Scientist: An arginine on a loop stands out in this site on our target, an HTH cro/C1-type domain-containing protein from Nitrosomonadales.

The target sequence is: MNKGIAMKIPLNSASDVGKIVRATRKAQGLRQDDTAGSIGLSENFLGKVEKGNESVQWGKLFQAMKGLGIRVYLDVPDGIALQNNEQNQKNKP

The starting minibinder, 93 residues long, is: PERIRELAEWLREQLENIAEQLQRARGSRRRRRSARRRLRWILKQVAEVVEELPDPRIRRRARKLIRYIIESGDEKAIEEALEELIRLIEEEQ

How is each candidate judged?

Colleague: Against the current lead, the best design so far. Every structure and outcome here is a computed prediction, with nothing measured in a lab.

Scientist: Is Q14T, in binder helix 1, better, worse or the same as the start?

Colleague: Worse, by prediction. Neither design settles convincingly onto the target, so contacts can't explain why.

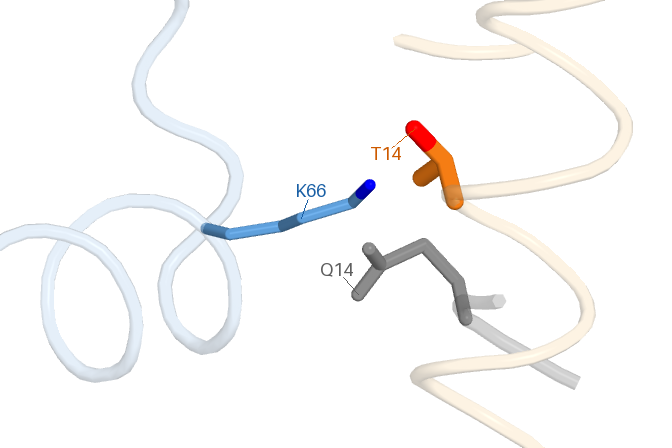
Q14T near target K66, with the old binder laid onto the new pose, the old side chain gray, the new one orange and the target blue. In every panel, a dashed line is a polar contact in that particular model; the text counts only contacts that most of the models share.

Scientist: Does R38M, in helix 2, make a better or a worse binder?

Colleague: A worse predicted binder. Methionine gives up arginine's charge and hydrogen-bond donors, but with both placements uncertain, no lost contact can be named.

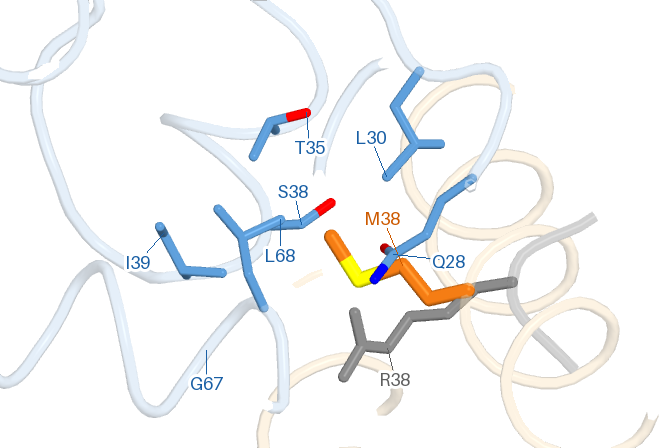
R38M among target Q28, L30, G67 and L68.

Scientist: Do N17T in helix 1 and R37K in helix 2 improve binding?

Colleague: Yes, a predicted improvement, and this becomes the current lead. The binder now has a credible placement: T17 rests on target K66, while K37 lies against target L30 and hydrogen-bonds to the G29 backbone. Neither change can take sole credit.

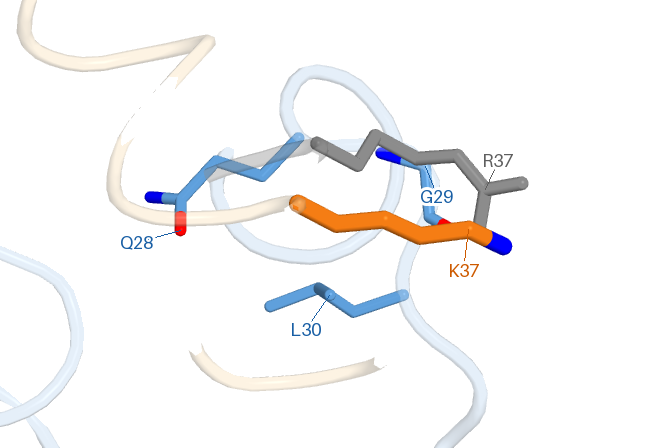
R37K beside target Q28, G29 and L30.

Scientist: True or false: E16Q, in helix 1, costs some binding.

Colleague: False; predicted binding is about the same, and the lead stays. The neutral amide loses E16's salt bridge with target K66, so that pairing seems dispensable.

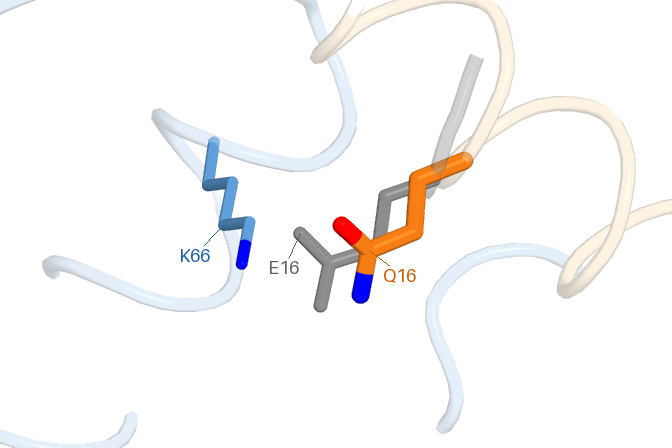
E16Q near target K66.

Scientist: Does L7D, also in helix 1, disrupt association?

Colleague: Yes, modelled association suffers. L7 sits against target I5, and with aspartate the binder has no reliable placement. A short, charged side chain probably suits that hydrophobic neighbour poorly.

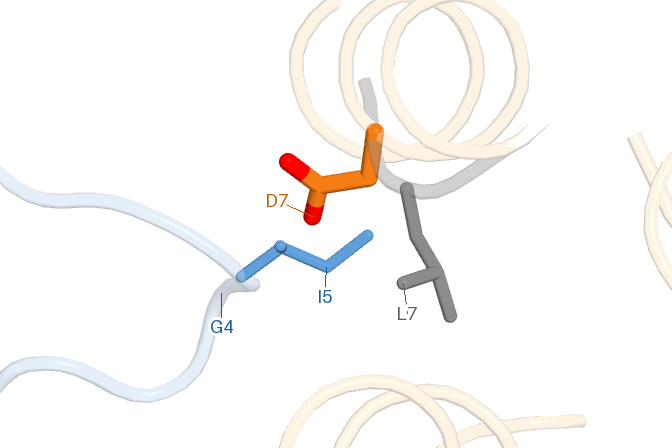
L7D near target G4 and I5.

Scientist: Is R31L, in helix 2, better, worse or the same?

Colleague: Better in the prediction, so it is carried forward. Arginine only grazes target G37 and S38, whereas leucine settles against D34 and G37, plausibly fitting the flat spot that glycine leaves on the helix. Binder R24 also gains a hydrogen bond to the target's I39 backbone.

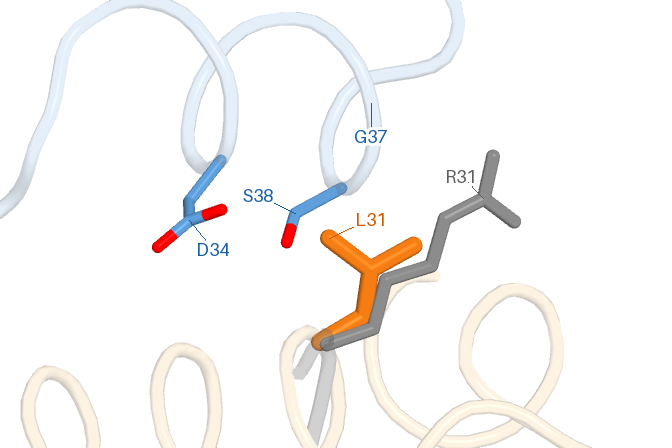
R31L beside target D34, G37 and S38.

Scientist: Do R5Q, in helix 1, and L31N make a better or a worse binder?

Colleague: A far worse one, as computed. Position 5 has no stable target contact either way, while asparagine loses leucine's packing. Binder T17 loses target K66 and R24 loses target I39, though W41 gains target A27. I suspect L31N, but it isn't isolated.

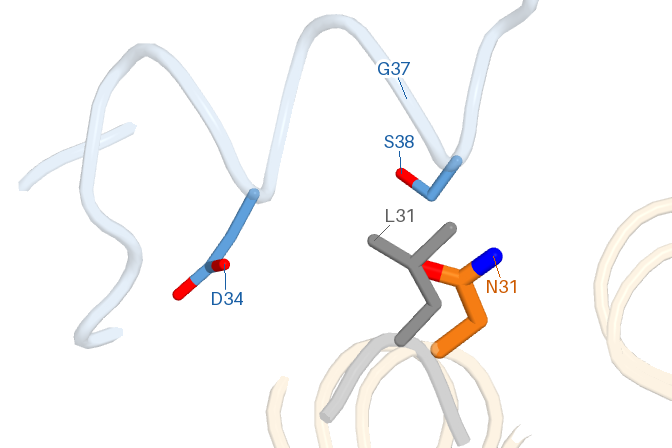
L31N near target D34, G37 and S38.

Scientist: Is E9I, in helix 1, an improvement?

Colleague: No; predicted binding is comparable, and E9 stays. Its salt bridge with target R71 gives way to a glancing contact. Binder E13 also pairs with that loop arginine, which may cushion the loss.

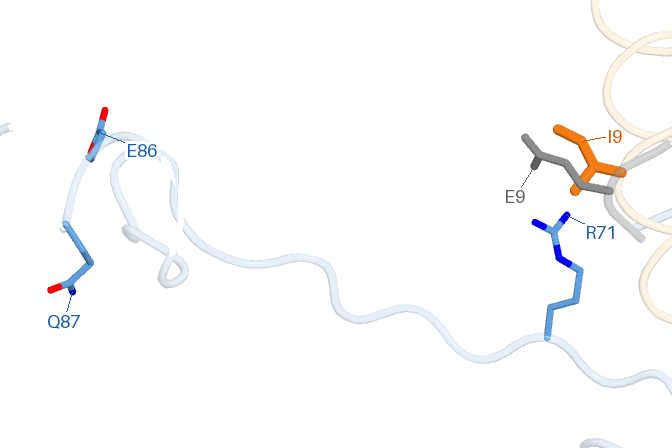
E9I with target R71, E86 and Q87.

Scientist: True or false: E13Y in helix 1, with S34L, Q45E and V49T in helix 2, costs binding.

Colleague: True, predicted binding falls. Tyrosine trades the salt bridge with target R71 for packing along K66, G69, I70 and R71, plus a hydrogen bond to the I70 backbone. Binder R3 and Q14 gain backbone bonds too, but E9 and W10 lose target R71, W10 loses its bond to target G69, and E45 only skims target I5. Positions 34 and 49 keep similar contacts. The bulky tyrosine may displace useful neighbours.

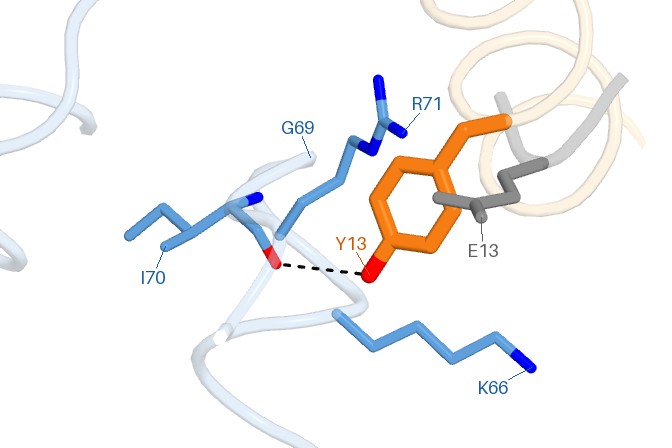
E13Y among target K66, G69, I70 and R71.

Scientist: Does R24Y, in helix 1, disrupt association?

Colleague: Yes, severely, in the model. Arginine hydrogen-bonds to the backbone of target S38 and I39 and lies along I39 and G40. Tyrosine keeps only the G40 contact, and binder R38 loses target L30. Arginine's reach and multiple donors probably suit the carbonyls at this helix end.

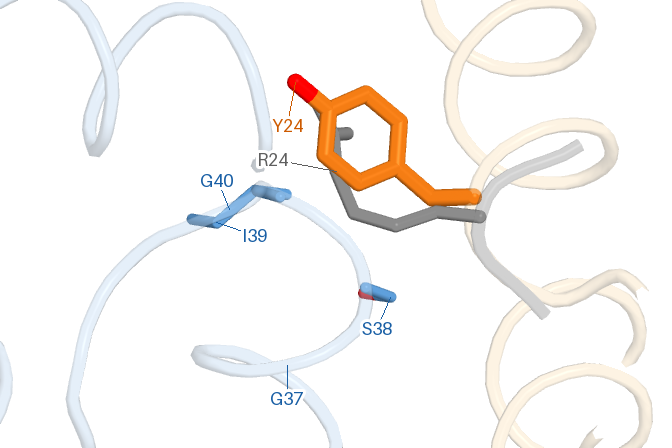
R24Y beside target S38, I39 and G40.

Scientist: Are L7A, T17N, R38K and E79I together better, worse or the same?

Colleague: Worse, by prediction. Alanine scarcely reaches target I5. K38 keeps the bond to the target's G67 backbone but loses the Q28 hydrogen bond and L30 contact. N17 adds a bond to the target's K66 backbone, and position 79, in helix 4, stays off the interface. Binder R24 also loses its bond to target I39, and L31 leaves target D34, so the blame can't be assigned.

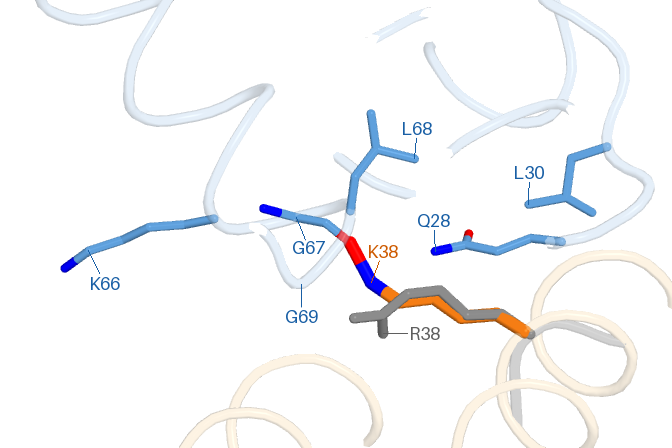
R38K among target Q28, L30, G67 and L68.

Scientist: Does K37I give a better or a worse binder?

Colleague: A worse predicted binder. Isoleucine still meets target L30, but its side chain cannot hydrogen-bond to the G29 backbone, suggesting that lysine's polar tip helps. Binder W10 also loses its bond to target G69.

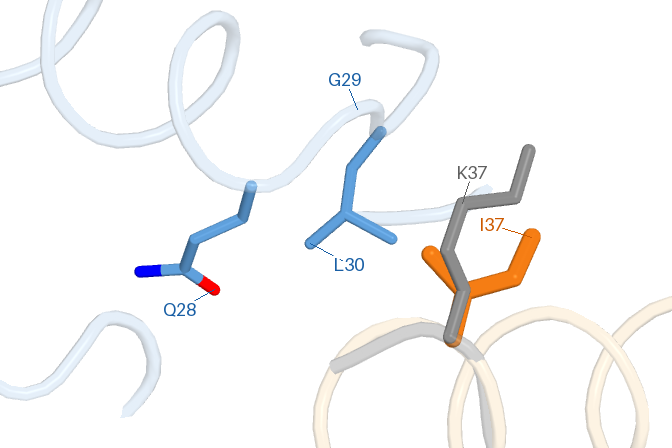
K37I beside target Q28, G29 and L30.

Scientist: Do L39M, I42V and E48R in helix 2, with L82M in helix 4, improve binding?

Colleague: Yes, predicted binding improves, and all four enter the current lead. R48 hydrogen-bonds to the target's K3 backbone, where glutamate has no lasting contact. The other three make no consistent target contact but could adjust the binder's own packing, so E48R can't be singled out.

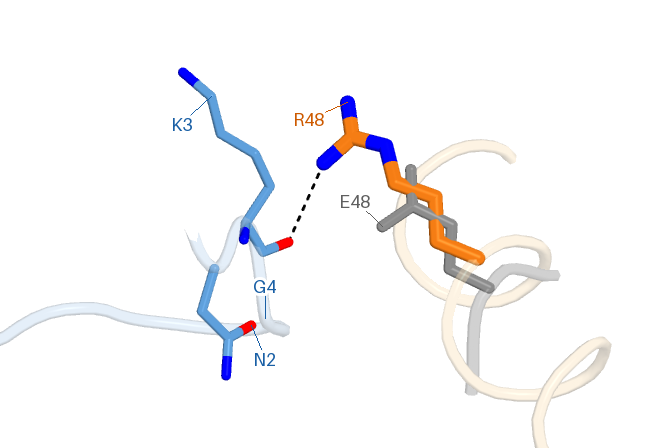
E48R near target N2, K3 and G4.

Scientist: True or false: E13D with W41T, in helix 2, costs binding.

Colleague: True, and the predicted loss is large. D13 keeps the salt bridge with target R71 but no longer packs against it, and T41 still touches target Q28. Binder W10 loses its bond to target G69. Both side chains shrink, perhaps loosening the fit, though the contacts only partly explain such a drop.

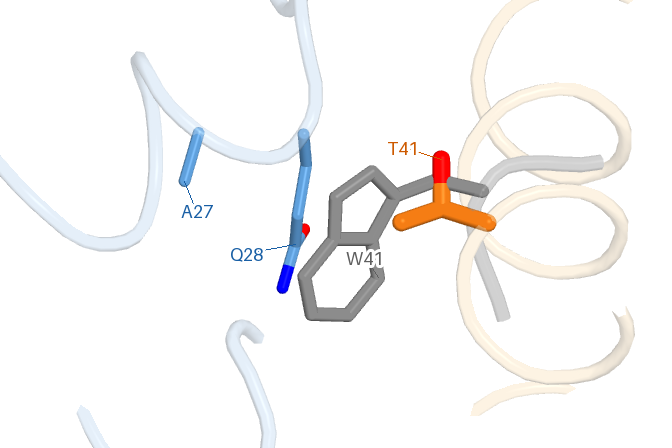
W41T beside target A27 and Q28.

Scientist: Do W10Y, E16Q and Q21L in helix 1, with W41F, disrupt association?

Colleague: Yes, modelled association is far poorer. Y10 still lies on target I5 and R71 but lacks tryptophan's bond to the G69 backbone. L21 shifts from target S38 to I39 and loses the G67 backbone bond. F41 adds target A27, and Q16 has no stable partner. Other contacts rearrange too, so blaming the missing backbone bonds is only an inference.

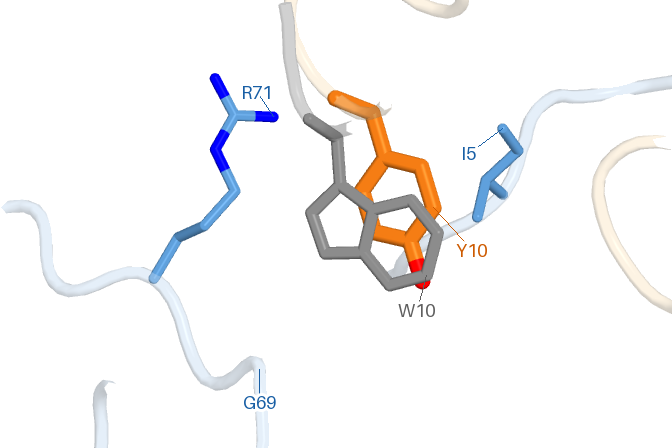
W10Y among target I5, G69 and R71.

Scientist: Is the candidate with L31P and R38L better, worse or the same?

Colleague: Far worse in the prediction, with no dependable placement. Proline may distort helix 2, and leucine cannot reproduce R38's hydrogen bond to the target's G67 backbone. Either could be responsible.

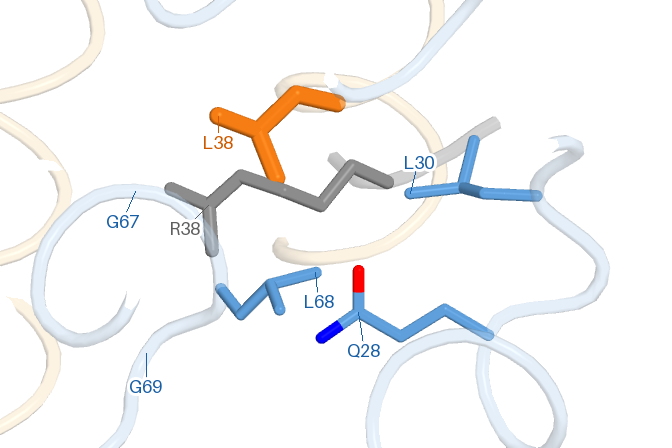
R38L near target Q28, L30, G67 and L68.

Scientist: Do R3E, in helix 1, and L31K, S34A and R38K make a better or a worse binder?

Colleague: A far worse predicted binder. K31 abandons target D34 and G37, and K38 retains the bond to target G67 but stops packing against Q28 and L30. A34 still meets target D34, E3 touches target K3, and binder R30 gains a salt bridge with target D33. Lost packing, also at binder E13, T17 and K37, probably outweighs the gains.

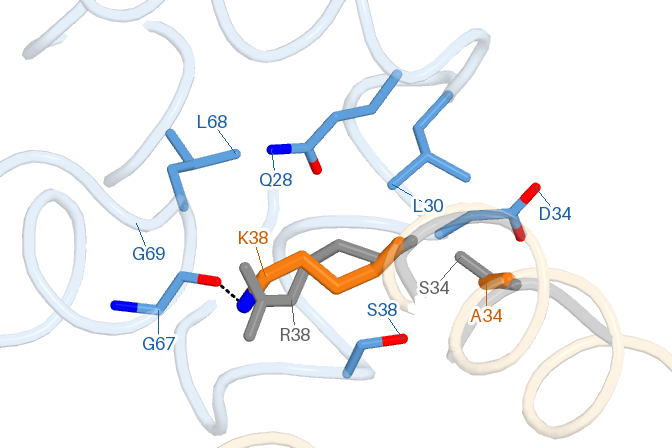
R38K and S34A with target Q28, L30, D34 and G67.

Scientist: Is A35V, in helix 2, an improvement?

Colleague: Yes, a predicted improvement, and it is kept. Both alanine and valine merely brush target S38, so the contacts don't explain the gain.

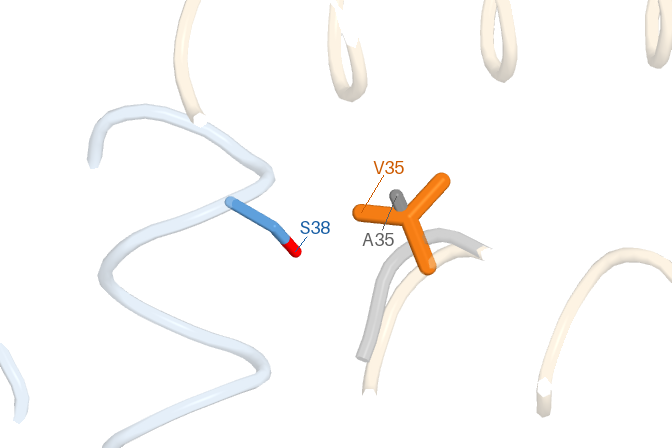
A35V near target S38.

Scientist: Which design is best overall?

Colleague: That candidate, carrying N17T, R31L, A35V, R37K, L39M, I42V, E48R and L82M. It has a confidently modelled interface and is predicted to bind far better than the start.

Its sequence is: PERIRELAEWLREQLETIAEQLQRARGSRRLRRSVRKRMRWVLKQVARVVEELPDPRIRRRARKLIRYIIESGDEKAIEEAMEELIRLIEEEQ

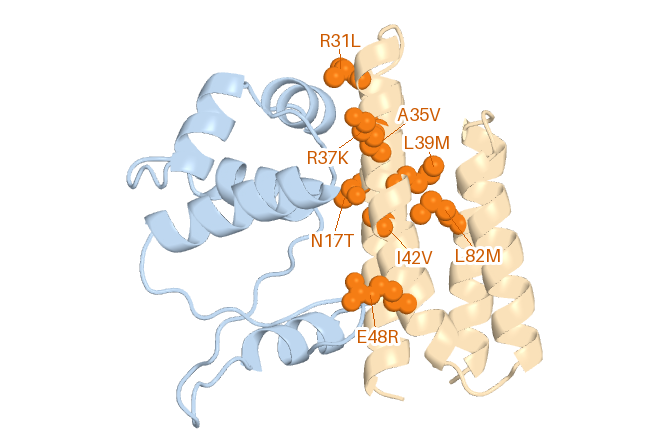
The whole final complex, with the target pale blue, the binder pale orange and side chains that differ from the start as orange spheres.

Scientist: So what does this target want from a binder?

Colleague: The predictions favor side chains that pack closely while hydrogen-bonding to the target's backbone. On helix 1, W10 covers target I5 and R71 and bonds to G69, Q21 bonds to target G67, and R24 bonds to target S38 and I39. Hydrophobic L7 meets target I5, T17 rests on target K66, and acidic E13 pairs with target R71.

On helix 2, they favor leucine at 31 against target D34 and G37, lysine at 37 along target G29 and L30, and arginine at 38 against target L30 and L68, bonding to G67. Bulky W41 lies on target Q28. Single changes support the choices at binder positions 7, 24, 31, 37 and 38, while the others named here rest on combined changes.

The salt bridges from binder E9 and E16 each look expendable. The predictions argue against aspartate at 7, tyrosine at 24, isoleucine at 37, a polar residue or proline at 31, and giving up the arginine at 38.